# Mutating a minibinder against an exported protein of Halobacteriovorax marinus

The target is an exported protein from Halobacteriovorax marinus, possibly a single domain of it.

Target sequence: MKTSLILLLLSFNTFAGKYVPVSEVPKNVNATIQNYFPESKIQAAELEKKFGANVYELKVKYKDILLEIEVNENGKLRDLELER

Starting binder: ETESLSISEDDDDNTITVKFEVEVDDDGDDDDYENMSLTFTFRIPKPGSDFDDISEKIEKFMVAALKAFIDFLETGNAEKFLSAIGGLIKKLAQ

All structures and outcomes here come from computed predictions of the interface, not from measurements.

## Round 1: p.Glu9Asp + p.Lys67Pro

With p.Glu9Asp + p.Lys67Pro, predicted affinity falls below that of the starting design. Originally, binder Glu9 forms a salt bridge with target Lys76, and binder Lys67 hydrogen-bonds to the backbone of target Tyr36. The variant cannot be placed reliably. Aspartate has less reach and proline tends to disrupt helices, so either could be responsible.

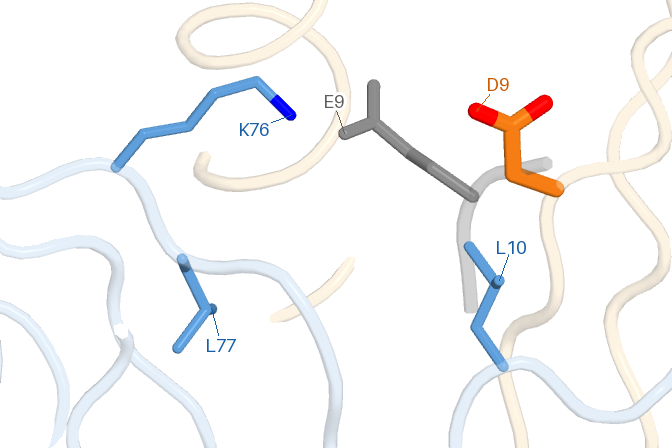
Binder p.Glu9Asp, overlaid on the earlier pose near target Lys76 and Leu77, with the old side chain gray, the new one orange and target residues blue. Here and below, any dashes link polar atoms that lie close in one sampled model; some don't hold up in repeat predictions, and the text doesn't count them.

## Round 2: p.Leu5Tyr

The p.Leu5Tyr variant is predicted to bind more weakly. Leu5, in the binder's first strand, makes a backbone hydrogen bond with target Leu82. Tyrosine could in principle keep that bond, but its larger, more polar side chain may fit poorly here. No dependable pose emerges to confirm this.

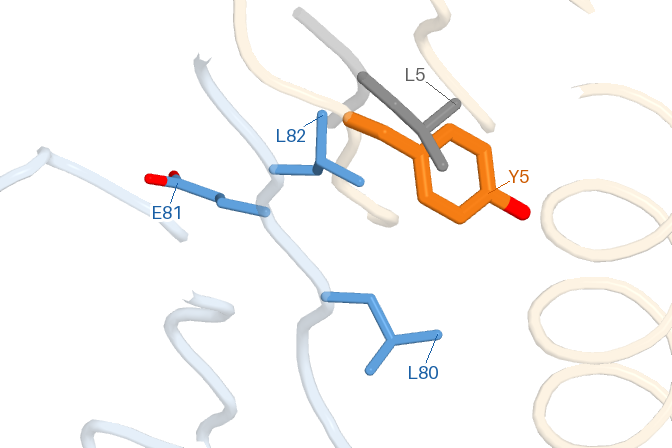
Binder p.Leu5Tyr, overlaid on the earlier pose beside target Leu80, Glu81 and Leu82.

## Round 3: p.Thr41Val

Introducing p.Thr41Val leaves predicted affinity about the same. Thr41, in the binder's third strand, only grazes target Ile6, and the similarly shaped valine has no lasting contact. Binder Ser6 gains a contact with target Glu81 without evident benefit. The starting design remains the running best.

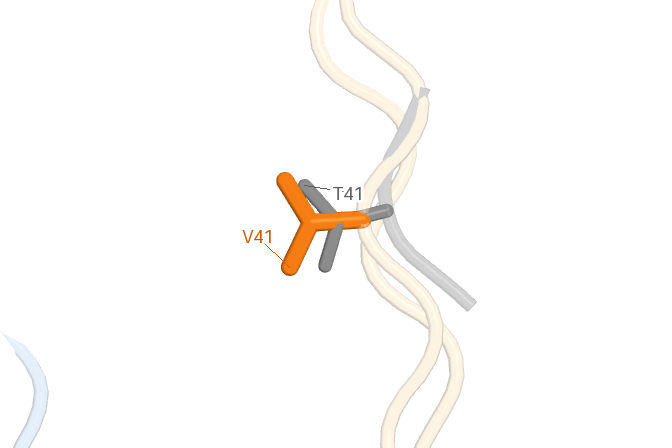
Binder p.Thr41Val, with the old binder overlaid on the new pose and no target residue close enough to draw.

## Round 4: p.Ser4Pro

The mutation p.Ser4Pro is computed to be unfavorable. Binder Ser4 rests against target Glu83, between two residues whose backbones hydrogen-bond to the target. The proline variant's placement is uncertain. Proline lacks an amide hydrogen and restricts the backbone, so it probably distorts this strand.

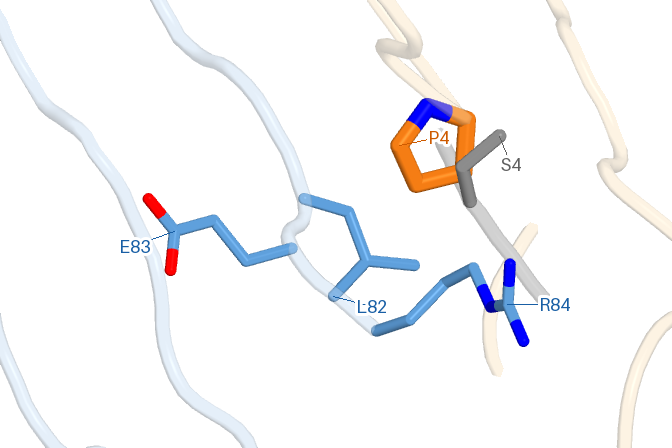
Binder p.Ser4Pro beside target Leu82, Glu83 and Arg84.

## Round 5: p.Glu9Val

With p.Glu9Val, predicted affinity rises sharply, and this variant becomes the running best. Binder position 9 trades its salt bridge with target Lys76 for a backbone hydrogen bond with target Arg78, extending the pairing between the two proteins' strands. Binder Leu73 also gains a contact with target Leu82. Valine branches close to the backbone and favors strands, which may help hold the longer pairing.

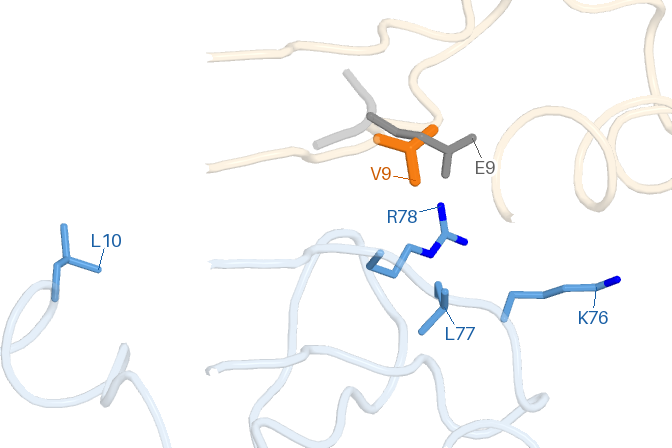
Binder p.Glu9Val near target Lys76, Leu77 and Arg78.

## Round 6: p.Ile7Phe + p.Val9Ile

The pair p.Ile7Phe + p.Val9Ile is predicted to bind much more weakly than the running best. Binder Phe7 keeps the backbone bond with target Leu80, but Ile9 only brushes target Arg78, losing valine's hydrogen bond. Binder Ser8 and Met62 lose contact with target Asp79, and binder Glu59 with target Lys76, while binder Ser6 and Met62 pick up target Glu81 and Leu77, respectively. Added bulk may displace the strand's end, though neither mutation is tested alone.

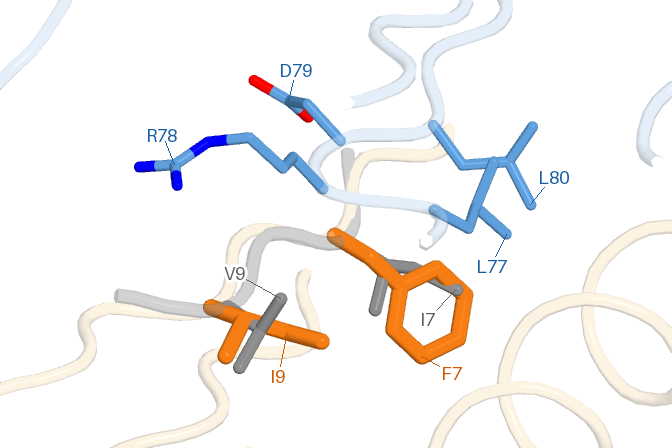
Binder p.Ile7Phe + p.Val9Ile along target Leu77 through Leu80.

## Round 7: p.Asp52Asn + p.Ile70Thr

Together, p.Asp52Asn + p.Ile70Thr are computed to be strongly unfavorable, and the binding arrangement becomes unclear. Both sit in the binder's first helix, where Asp52 has no regular target partner and Ile70 nestles against target Tyr62 and Ile65. A smaller, polar threonine probably suits that hydrophobic patch poorly, but Asn52 could also contribute.

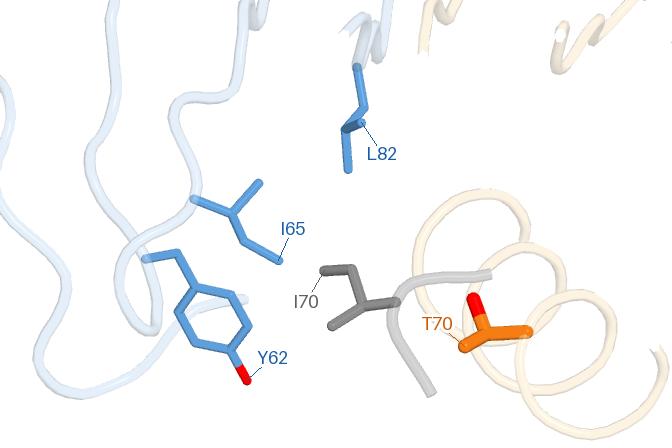
Binder p.Ile70Thr, overlaid on the earlier pose near target Tyr62, Ile65 and Leu82.

## Round 8: p.Asp12Glu

Predicted affinity falls steeply with p.Asp12Glu. Neither side chain at this position in the binder's first strand consistently touches the target. Elsewhere, binder Glu3 loses its salt bridge with target Arg84, and binder Leu73 loses contact with target Leu82. The contacts do not reveal why such a conservative change acts at a distance.

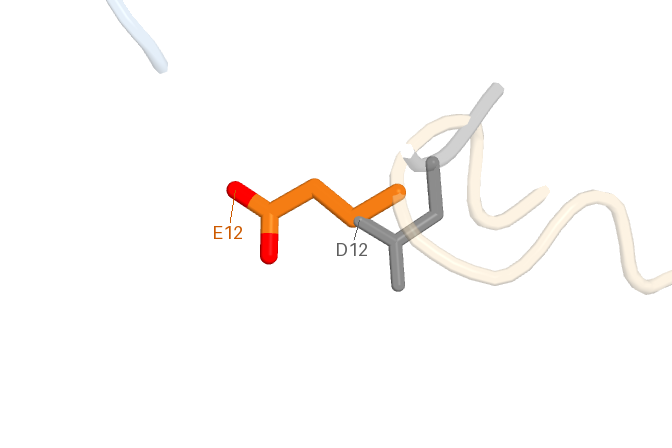
Binder p.Asp12Glu, with no target residue close enough to draw.

## Round 9: p.Glu23Phe + p.Phe51Asp

The variant carrying p.Glu23Phe + p.Phe51Asp is predicted to bind far more weakly. Neither Glu23, in the binder's second strand, nor Phe51, in its first helix, has a stable target contact, and the variant yields no trustworthy pose. Swapping charged and aromatic side chains might disturb the binder's own fold.

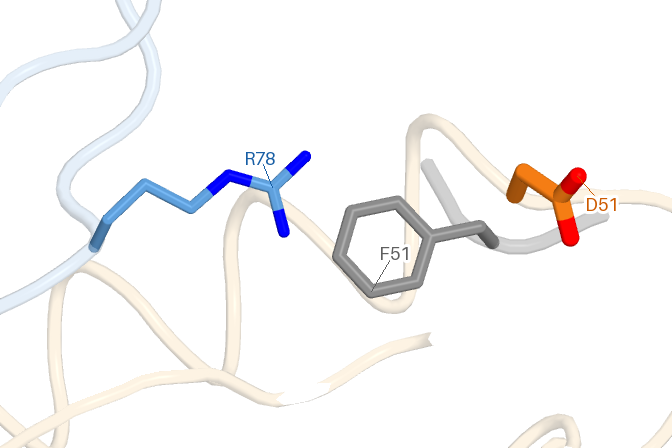
Binder p.Phe51Asp, overlaid on the earlier pose near target Arg78.

## Round 10: p.Glu3Ile + p.Ser4Gln

Combining p.Glu3Ile + p.Ser4Gln makes predicted affinity fall a long way. Binder Glu3 holds target Arg84 through a backbone hydrogen bond, packing and a salt bridge, while binder Ser4 touches target Glu83. The variant's position is unresolved. Isoleucine cannot form the salt bridge, a plausible cost that cannot be separated from the effect of Gln4.

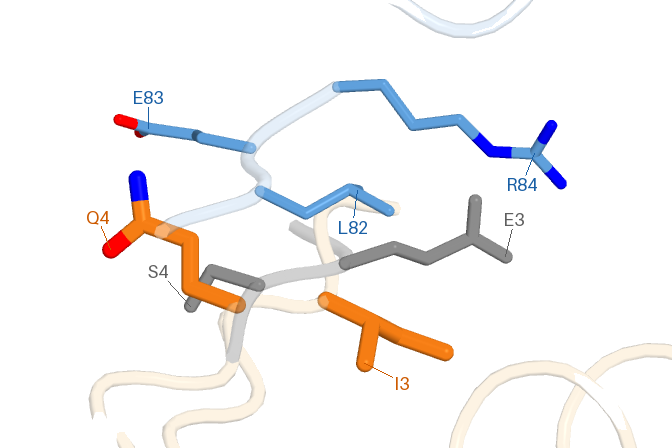
Binder p.Glu3Ile + p.Ser4Gln, overlaid on the earlier pose beside target Leu82, Glu83 and Arg84.

## Round 11: p.Glu23Leu

On its own, p.Glu23Leu is computed to be highly unfavorable. Binder position 23 has no persistent target contact before or after, so the interface offers no explanation. Both hydrophobic replacements tried here appear in much weaker predictions, hinting that glutamate serves the binder itself, although only leucine is tested alone.

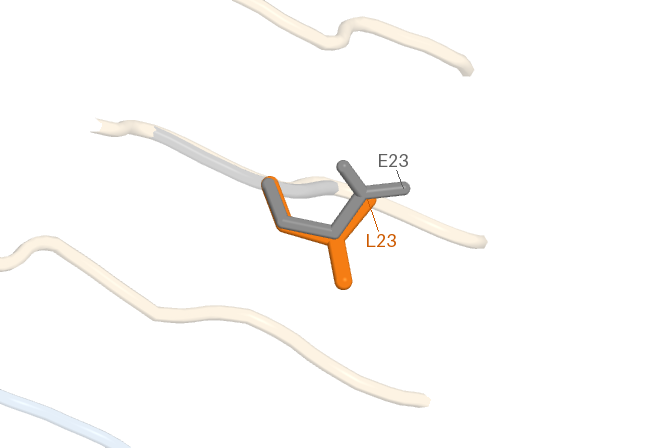
Binder p.Glu23Leu, with the old binder overlaid on the new pose and no target residue close enough to draw.

## Round 12: p.Glu3Ala + p.Ser6Ile

With p.Glu3Ala + p.Ser6Ile, the binder is predicted to bind much more weakly and cannot be positioned with confidence. Alanine removes the charge that pairs with target Arg84, while isoleucine replaces a serine that only skims target Asp79, Leu80 and Glu81. This again suggests that binder Glu3 matters, but a second mutation again clouds the inference.

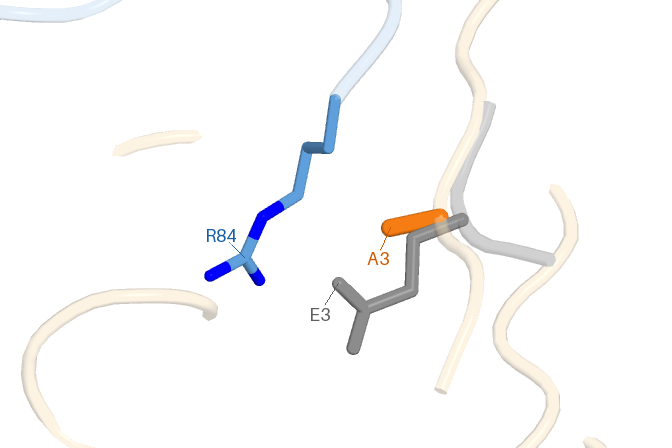
Binder p.Glu3Ala beside target Arg84.

## Round 13: p.Leu73Asp

The substitution p.Leu73Asp brings a large fall in predicted affinity. From the binder's first helix, Leu73 lies against target Leu82 and Arg84. Aspartate might seem a good partner for arginine, but no reliable complex is modelled. The site probably needs a nonpolar side chain to cover target Leu82.

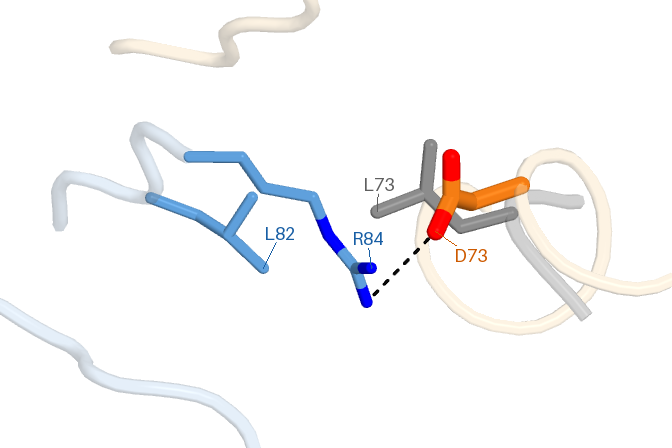
Binder p.Leu73Asp near target Leu82 and Arg84.

## Round 14: p.Glu59Arg

Reversing a charge with p.Glu59Arg is computed to be very unfavorable, leaving the pose in doubt. Binder Glu59, in the first helix, hydrogen-bonds to target Tyr36 and the backbone of target Leu77, and fits against both and target Lys76. Arginine likely cannot accept those hydrogen bonds, and its positive charge may repel the lysine.

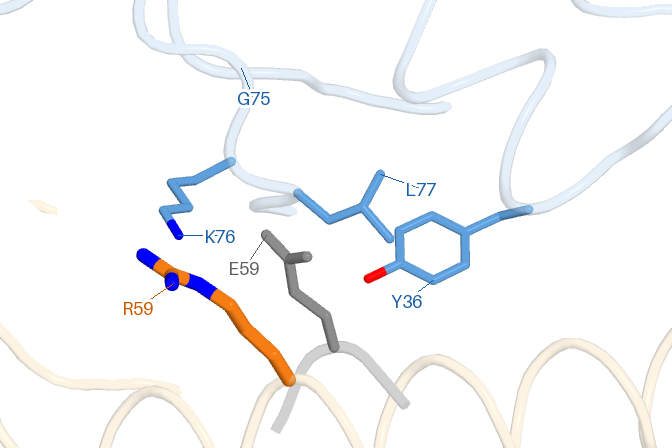
Binder p.Glu59Arg, overlaid on the earlier pose near target Tyr36, Lys76 and Leu77.

## Round 15: p.Glu1Gly + p.Ser4Arg

Adding p.Glu1Gly + p.Ser4Arg gives a variant that is predicted to bind more tightly, and it becomes the running best. The contacts hardly change: binder position 1, at the chain's start, still grazes target Arg84, and position 4 still rests against target Glu83. Arginine may complement that glutamate's charge, although no salt bridge is modelled, and Gly1 could equally contribute.

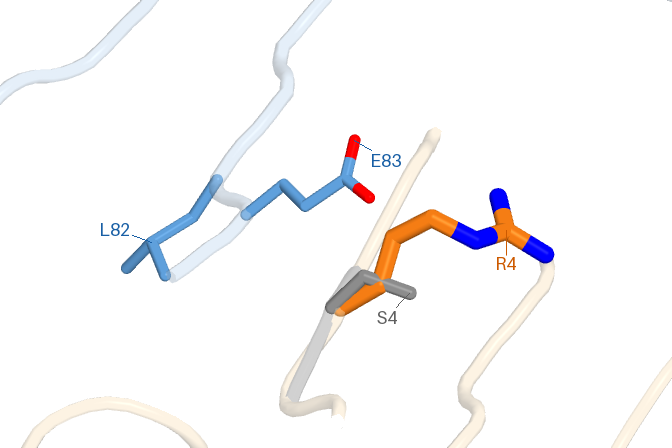
Binder p.Ser4Arg beside target Leu82 and Glu83.

## Round 16: p.Lys67Trp

With p.Lys67Trp, predicted affinity falls. Binder Lys67 hydrogen-bonds to the backbone of target Tyr36 and leans on target Phe37, whereas tryptophan makes only glancing contact with these and target Tyr62. Binder Val63 also loses target Phe37, and binder Ile70 loses target Tyr62. The rigid ring seems to loosen the helix's fit while giving up lysine's hydrogen bond.

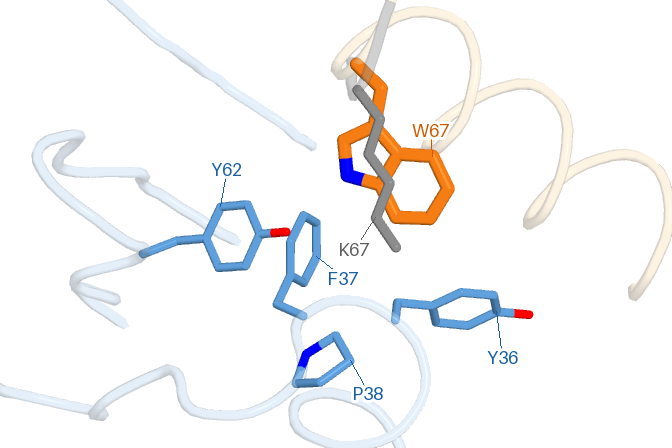
Binder p.Lys67Trp near target Tyr36, Phe37, Pro38 and Tyr62.

## What this target wants from a binder

The best design overall carries p.Glu1Gly + p.Ser4Arg + p.Glu9Val. It has a confidently modelled interface and is predicted to bind much more tightly than the starting design.

Final binder: GTERLSISVDDDDNTITVKFEVEVDDDGDDDDYENMSLTFTFRIPKPGSDFDDISEKIEKFMVAALKAFIDFLETGNAEKFLSAIGGLIKKLAQ

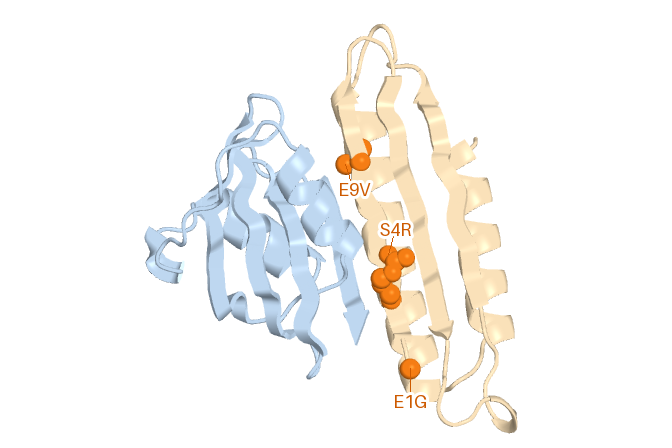
The final complex, with the target pale blue, the binder pale orange and side chains that differ from the start as orange spheres.

The predictions favor a binder strand that pairs with the target's, with backbone bonds from binder Glu3, Leu5, Ile7 and Val9 to target Arg84, Leu82, Leu80 and Arg78, respectively. Valine at position 9 gives the clearest gain. Glutamate at 3 and arginine at 4 appear to suit the opposite charges they face, though neither is tested in isolation.

On the binder's helix, the favored design uses nonpolar Met62, Val63, Leu66, Phe69, Ile70 and Leu73 to cover a largely hydrophobic target surface that includes Phe37, Tyr62, Ile65, Leu67, Leu80 and Leu82. Of these binder positions, only 70 and 73 are varied. Binder Glu59 and Lys67 add hydrogen bonds around target Tyr36.

The predictions argue against proline in these paired or helical segments, aromatic bulk at binder positions 5 and 67 and perhaps 7, a positive charge at 59 and an acidic residue at 73. They also favor keeping binder Asp12 and Glu23, which matter despite having no consistent contact with the target.